# Side-chain changes in a nanobody against a HigA family antidote protein

The target was the HigA family addiction module antidote protein from Oceanospirillaceae.

Target sequence: MKSSLHLRKPEHPGRFLDRCYLKAMNINQSDLARELGISRRRINEIVNGQRAITADTALKLSYFFGTHPMIWLEKQQLWELYCVTRHRLR

Starting nanobody, numbered sequentially rather than by an antibody scheme: EVQLVESGGGLVQPGRSLTLSCAASGFTVSDYRMGWYRQAPGKQRELVAAIEGQYTEYADSVKGRFTISRDNAKNSIYLQMNSLRPEDTALYYCARIIRKRRGTNYVWGQGTQVTVSS

Modelled complex:
Amino acid sequence: MKSSLHLRKPEHPGRFLDRCYLKAMNINQSDLARELGISRRRINEIVNGQRAITADTALKLSYFFGTHPMIWLEKQQLWELYCVTRHRLR
Amino acid sequence: EVQLVESGGGLVQPGRSLTLSCAASGFTVSDYRMGWYRQAPGKQRELVAAIEGQYTEYADSVKGRFTISRDNAKNSIYLQMNSLRPEDTALYYCARIIRKRRGTNYVWGQGTQVTVSS
């Protein structure tokens, strides 16, 4: 393993959404799906770290939770960078 | 559990500076939008500054004079207040800010008084 690429595993933005907003605020996935106009299945996949947060979804989250929309996209980008670098190093 | 504790308020002369501190416990400040609000007697509480990730926001009345910052190691936020004016006199509150579909959820500190007077 090359010492110049020591990336700490970041939290997937969907897990962050679940931990800090859904679970902490007792908001279930069905309610979020309805509020965002996104299928329950898609929300579940995001929360479980299986689906990316797109710009469209980030904007919807920002309007619903009053966050800066880039918070979601920056976490998504960091996750994707980690996944690519981990794959290349194995 | 979740708590916010402000400090650093006091009586100062116009044109001087103060630094307010807010220590959080029960949650990680970098996970949330955090802010400073102020309330003068007989007025509504108003947002002064907010920080979320690397993004900051300021009330027009304090831009260029006040700076919000965060220290993740101390789990704290700060408000550097420069060029203080008598109209900055207020009780200053630290807050964790979460919007819900029917309003904003806040966690508040107890407040720290800032008085700017000759």

All structures and effects on binding described here were a prediction model's estimates, presumably reasonable but never measured.

## Isoleucine 98 to leucine

Changing isoleucine 98 to leucine, in the binder's CDR3, brought a gain in predicted affinity. Both isomers lay against target Tyr21 and Met25, and binder Lys100 picked up a contact with target Phe64. Leucine branches one carbon farther from the backbone, which may have let the loop settle more comfortably on this hydrophobic surface. This design became the parent, the basis for further changes and comparisons.

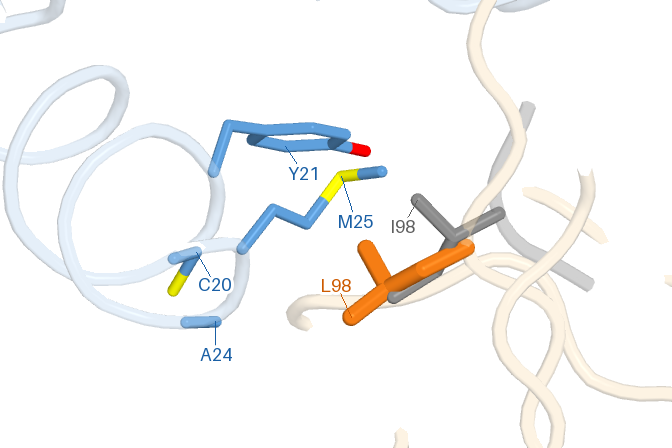
Isoleucine 98 to leucine near target Tyr21 and Met25, with the old side chain gray, the new one orange and target residues blue. In every panel, a dashed line is a polar contact in that particular model; only those that persist from model to model count as bonds in the text.

## Tyrosine 32 to tryptophan

The design carrying tyrosine 32 to tryptophan, in CDR1, was predicted to be strongly affinity-lowering. Tyr32 had rested against target Cys20, whereas the tryptophan could not be placed with confidence. The larger ring may not have fitted, although no reliable structure was available to support that reading. The parent was kept.

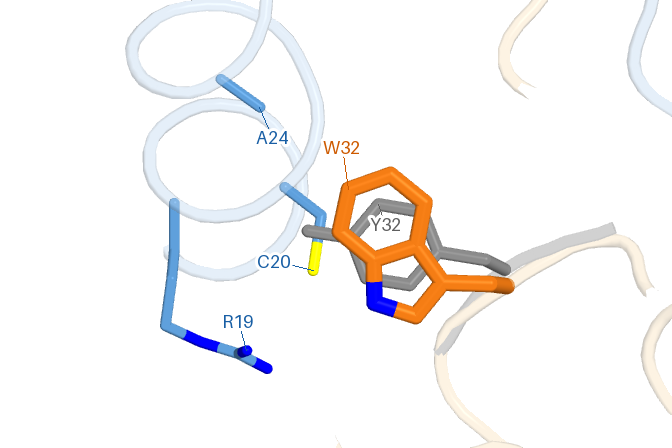
Tyrosine 32 to tryptophan, shown with target Arg19, Cys20 and Ala24.

## Glutamate 52 to phenylalanine

With glutamate 52 changed to phenylalanine in CDR2, the modelled binder fell far short of the parent. Glu52 had lain against target Thr67 and Ile71 and accepted a hydrogen bond from the backbone of His68. No dependable arrangement emerged for phenylalanine. Its ring could not have made that bond, a plausible reason for the loss, and glutamate stayed.

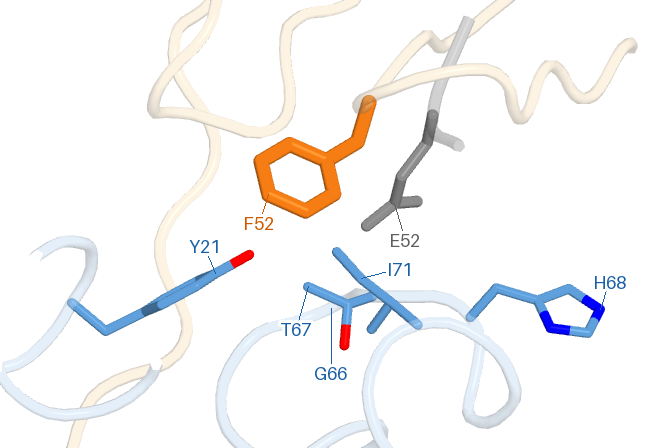
Glutamate 52 to phenylalanine, beside target Thr67, His68 and Ile71.

## Arginine 99 to serine

As a result of changing arginine 99 to serine in CDR3, predicted affinity rose. The arginine had leaned on target Gly66, while serine only grazed Met25, Phe64 and Phe65. No new firm contact explained the gain, so the long, charged side chain may have cost more to accommodate than it returned. Ser99 was carried forward alongside Leu98.

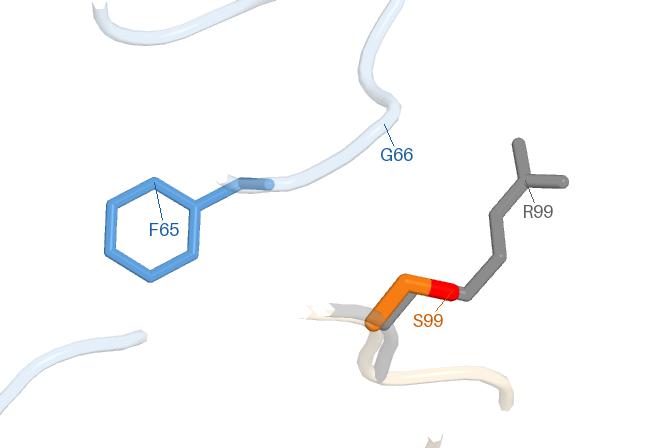
Arginine 99 to serine, next to target Phe65 and Gly66.

## Tyrosine 55 to proline

The change of tyrosine 55 to proline, in CDR2, was computed to lower affinity sharply. The tyrosine had spanned target His68, Met70, Ile71 and Glu74, and formed a hydrogen bond with the last. Proline reached only His68. Losing both the broad ring and its hydroxyl probably accounted for the drop, perhaps along with proline's constraint on the backbone. The change was discarded.

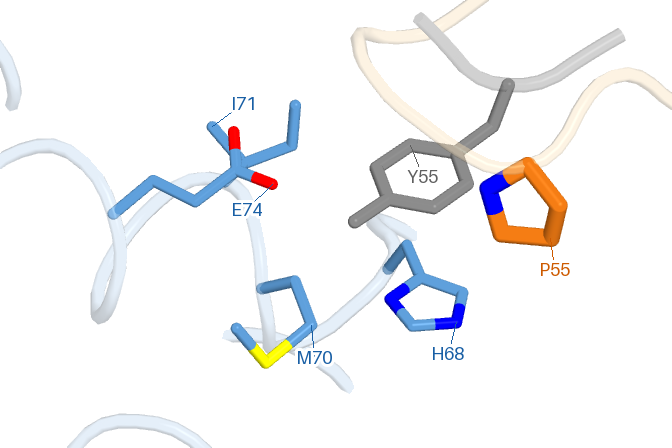
Tyrosine 55 to proline, with target His68, Met70, Ile71 and Glu74.

## Arginine 102 to glycine

With arginine 102 changed to glycine, the binder was predicted to outbind the parent. Neither residue at this CDR3 position held a lasting contact with the target, but binder Lys100 now also reached target Phe65. The benefit was presumably indirect, arising from a more pliable backbone or from less positive charge in a basic loop. This design became the parent.

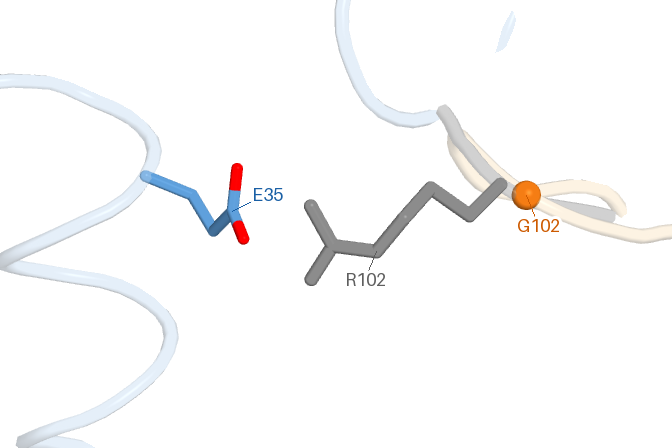
Arginine 102 to glycine, shown with target Glu35.

## Glycine 53 to serine

Predicted affinity was neither gained nor lost on changing glycine 53 to serine in CDR2. Glycine had made no persistent contact, and the serine formed a hydrogen bond with target Glu74. Such a bond may only repay the cost of taking both partners away from water. The parent kept its glycine.

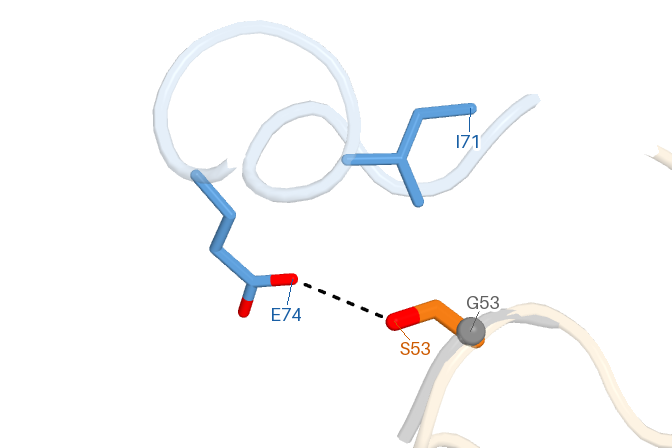
Glycine 53 to serine, near target Ile71 and Glu74.

## Aspartate 31 to glutamine

The prediction classed aspartate 31 to glutamine, in CDR1, as strongly affinity-lowering. Asp31 had formed a salt bridge with target Arg19 while sitting against Phe16 and Cys20. Glutamine still touched Cys20 and hydrogen-bonded to Arg19, but gave up the charge pairing and the Phe16 contact. A longer, neutral amide was apparently a poor substitute for the carboxylate, and it was not adopted.

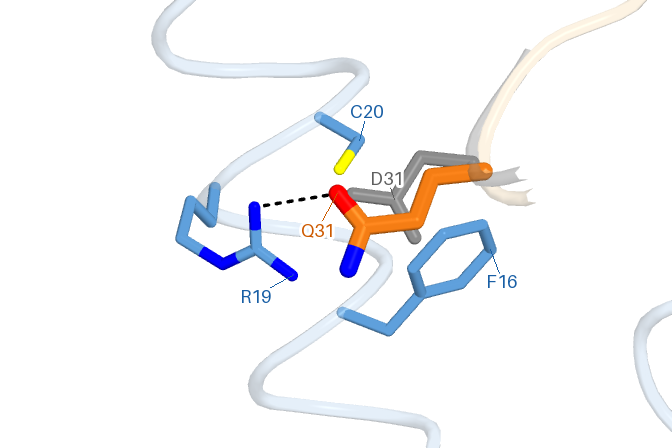
Aspartate 31 to glutamine, beside target Phe16, Arg19 and Cys20.

## Glutamine 54 to threonine

With glutamine 54 changed to threonine in CDR2, the modelled binder roughly matched the parent. Gln54 had hydrogen-bonded to target Glu74, which the shorter threonine scarcely reached. That bond therefore seemed to contribute little, possibly because binder Tyr55 already engaged the same carboxylate. The parent was unchanged.

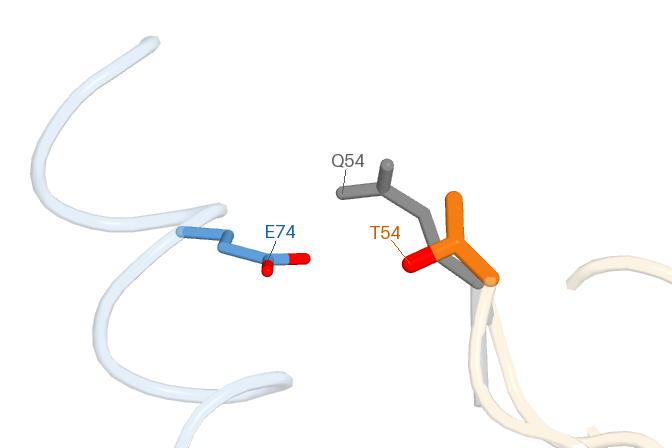
Glutamine 54 to threonine, shown with target Glu74.

## Aspartate 31 to glycine

As a result of changing aspartate 31 to glycine, much predicted affinity was lost. Without a side chain, this CDR1 position had no salt bridge to target Arg19 and only brushed Phe16, Cys20 and Tyr21. Together with the glutamine design, this suggested that the site depended on the charge and close fit of aspartate, which was retained.

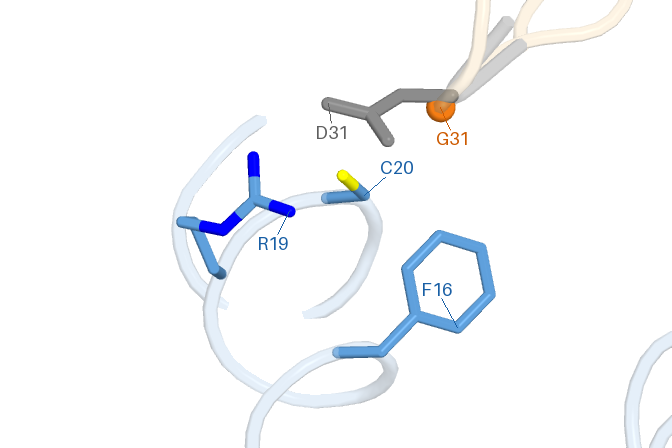
Aspartate 31 to glycine, with target Phe16, Arg19 and Cys20.

## Lysine 100 to tyrosine

The design carrying lysine 100 to tyrosine, in CDR3, was predicted to be affinity-lowering. Both side chains lay against target Met25, Phe64 and Phe65, so the contacts did not explain the difference. Lysine offers a flexible hydrocarbon stem with a charged tip, a combination that a rigid ring may not have replaced. Lys100 stayed.

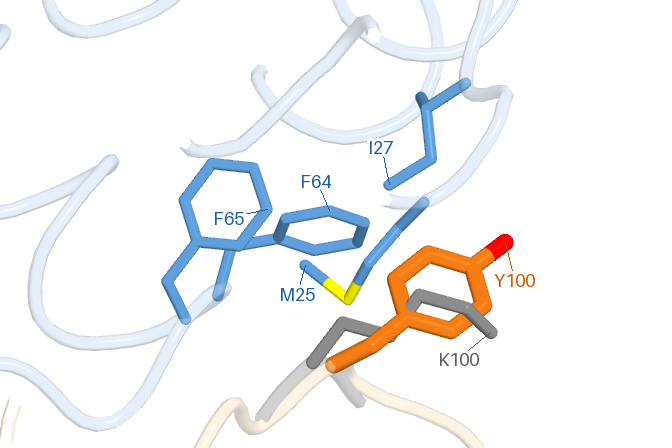
Lysine 100 to tyrosine, among target Met25, Ile27, Phe64 and Phe65.

## Serine 99 to phenylalanine

With serine 99 changed to phenylalanine, the binder was predicted to underperform the parent by a wide margin. Serine had only skimmed target Met25 and Phe65, whereas the ring pressed against Phe65 and Gly66. As with arginine, a large side chain reaching Gly66 fared worse than serine, suggesting that bulk here disturbed the seating of CDR3. The change was dropped.

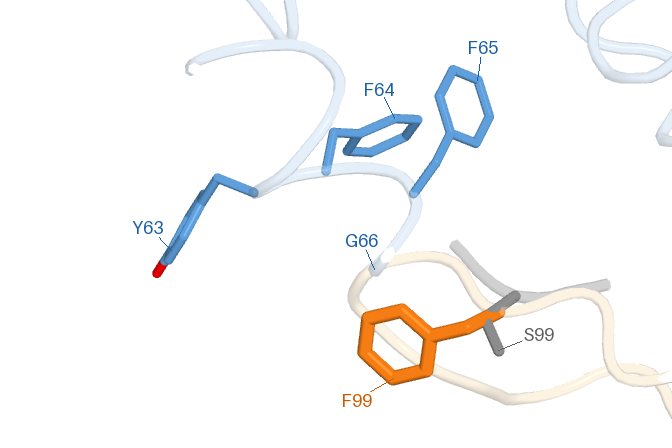
Serine 99 to phenylalanine, near target Phe64, Phe65 and Gly66.

## Glutamate 52 to leucine

Changing glutamate 52 to leucine cost predicted affinity. Leucine preserved the contacts with target Thr67 and Ile71 but could not bond to the His68 backbone, and binder Tyr55 no longer packed against target Glu74. Both nonpolar replacements had thus fallen short, which pointed to the hydrogen bond as an anchor for CDR2. Glu52 was kept.

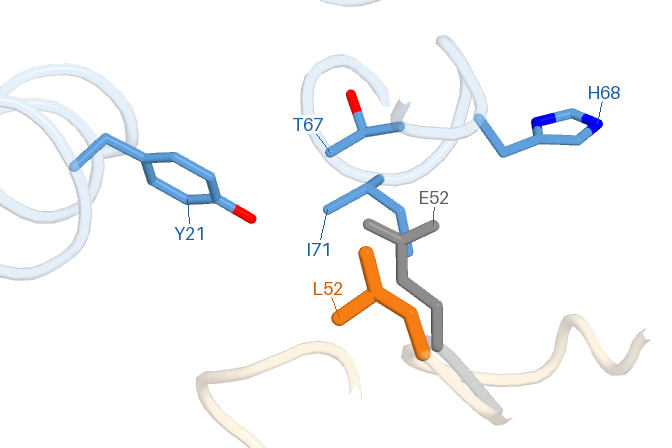
Glutamate 52 to leucine, beside target Thr67, His68 and Ile71.

## Asparagine 105 to tyrosine

The change of asparagine 105 to tyrosine, in CDR3, was computed to be affinity-preserving. Asparagine had no stable contact with the target, while tyrosine reached target Met25. Binder Leu98 and Lys100 already touched that methionine, so another partner may have had little to add. The parent stood.

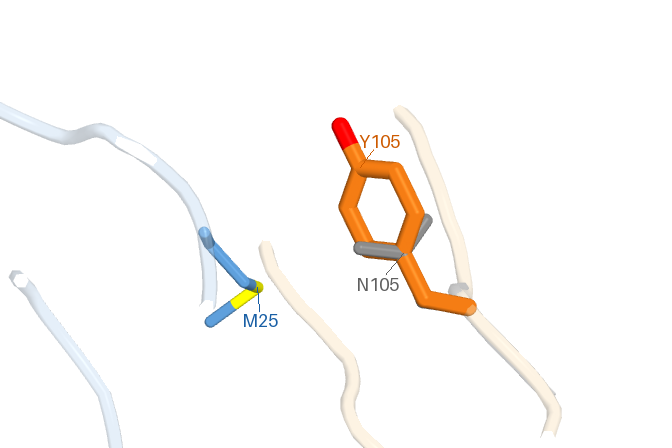
Asparagine 105 to tyrosine, shown with target Met25.

## Leucine 98 to tryptophan

With leucine 98 changed to tryptophan, the modelled binder trailed far behind the parent. Tryptophan kept the contacts with target Tyr21 and Met25, added Ala24 and donated a hydrogen bond to the backbone of Cys20. These additions did not account for the loss, though fitting so large a ring may have strained CDR3. Leucine remained.

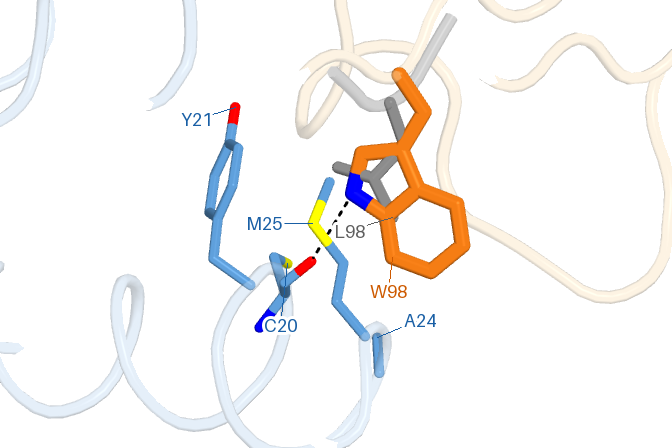
Leucine 98 to tryptophan, with target Cys20, Tyr21, Ala24 and Met25.

## Leucine 98 to isoleucine

On reverting leucine 98 to isoleucine, predicted affinity fell. The target partners were again Tyr21 and Met25 for both isomers, leaving side-chain shape as the likely distinction. The preference for leucine thus persisted with Ser99 and Gly102 in the binder's loop, and the parent was kept.

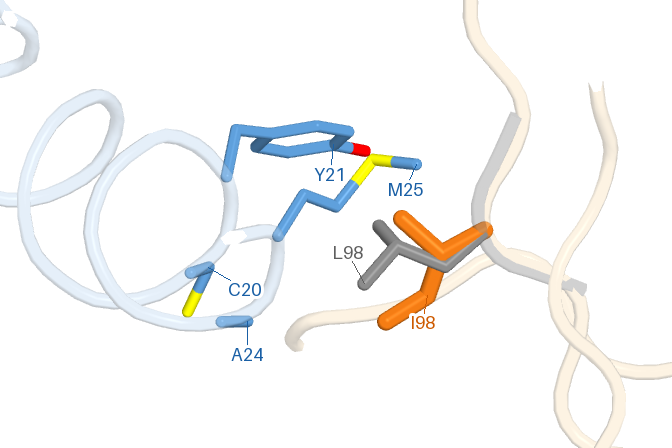
Leucine 98 to isoleucine, next to target Tyr21 and Met25.

## Lysine 100 to methionine

The prediction marked lysine 100 to methionine as affinity-lowering. Methionine met the same target residues as lysine, Met25, Phe64 and Phe65, so the contacts again gave no explanation. Because a flexible neutral chain had fallen short just as tyrosine had, the positive charge may have mattered, even though no salt bridge was seen. Lysine was retained.

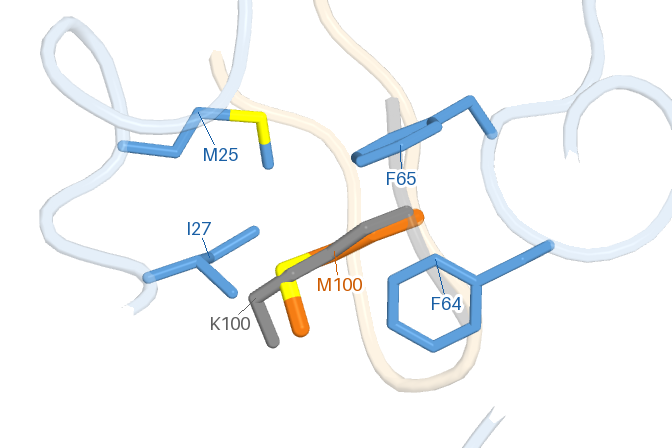
Lysine 100 to methionine, among target Met25, Ile27, Phe64 and Phe65.

## Glutamine 54 to lysine

With glutamine 54 changed to lysine, the binder was expected to bind about as well as the parent. The hydrogen bond to target Glu74 disappeared, and lysine found no lasting partner despite its complementary charge. Like threonine, it indicated that this CDR2 position bore little of the load. Gln54 stayed.

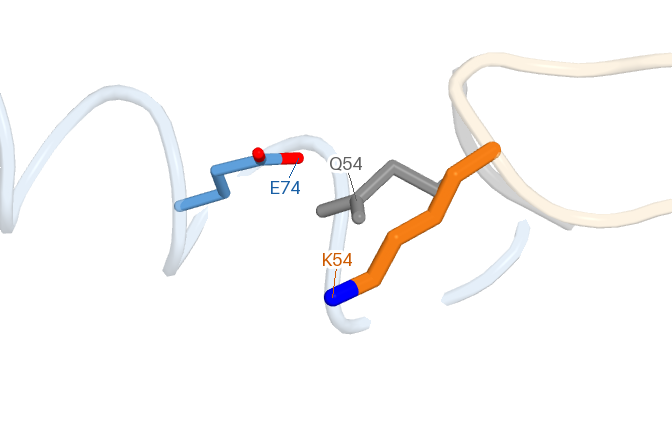
Glutamine 54 to lysine, shown with target Glu74.

## Asparagine 105 to leucine

Changing asparagine 105 to leucine left predicted affinity about where it was. Unlike asparagine, leucine rested on target Met25, and binder Leu98 gained a contact with target Ala24. As with tyrosine, extra nonpolar contact from this position seemed to bring no net benefit, and the change was not carried forward.

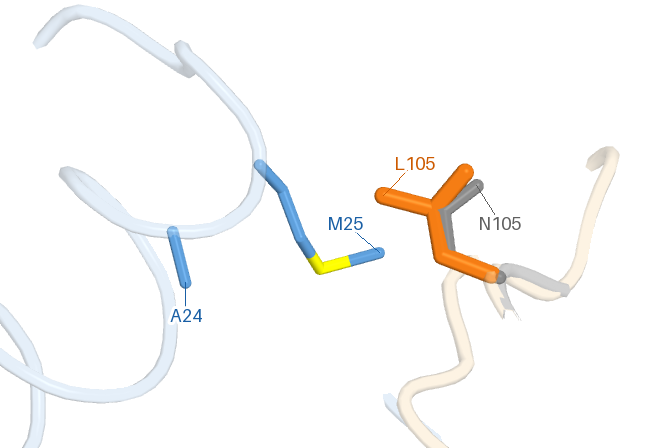
Asparagine 105 to leucine, near target Ala24 and Met25.

## The design with Leu98, Ser99 and Gly102

The best design combined three CDR3 changes: isoleucine 98 to leucine, arginine 99 to serine and arginine 102 to glycine. It was predicted to bind far better than the starting nanobody, and its interface was modelled with confidence.

Final sequence: EVQLVESGGGLVQPGRSLTLSCAASGFTVSDYRMGWYRQAPGKQRELVAAIEGQYTEYADSVKGRFTISRDNAKNSIYLQMNSLRPEDTALYYCARILSKRGGTNYVWGQGTQVTVSS

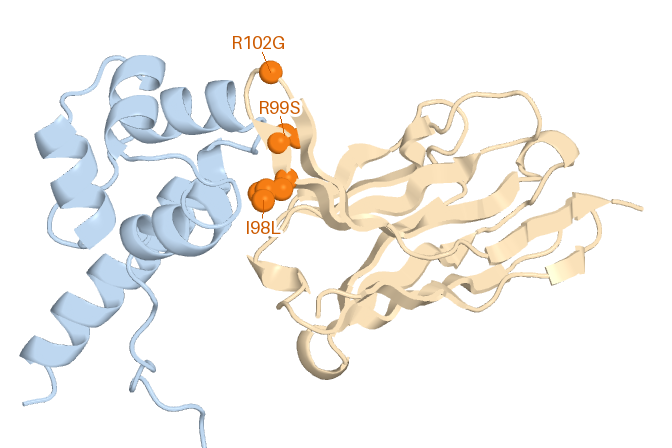
The whole final complex, with the target pale blue, the binder pale orange and the side chains that differ from the start as orange spheres.

## What the predictions favored

In the binder's CDR1 and CDR2, the predictions favored two acidic side chains, Asp31 paired with target Arg19 and Glu52 bonded to the backbone of target His68. They also favored tyrosine at binder position 32, against target Cys20, and at position 55, across target His68, Met70 and Glu74, although each was compared with only one alternative.

In CDR3, they favored Leu98 on target Tyr21 and Met25, and Lys100 along target Met25, Phe64 and Phe65, with small residues at binder positions 99 and 102. Binder Arg101 formed a salt bridge with target Glu35 and a backbone hydrogen bond with target Phe64, but was never varied. Binder positions 53, 54 and 105 tolerated the changes tried without benefiting.

The predictions argued against neutral replacements at binder positions 31, 52 and 100, proline at 55, tryptophan at 32 or 98, and bulk at 99. Added contact alone was a poor guide: this target was best served by side chains of matching size and charge, with small neighbors around the CDR3 anchors.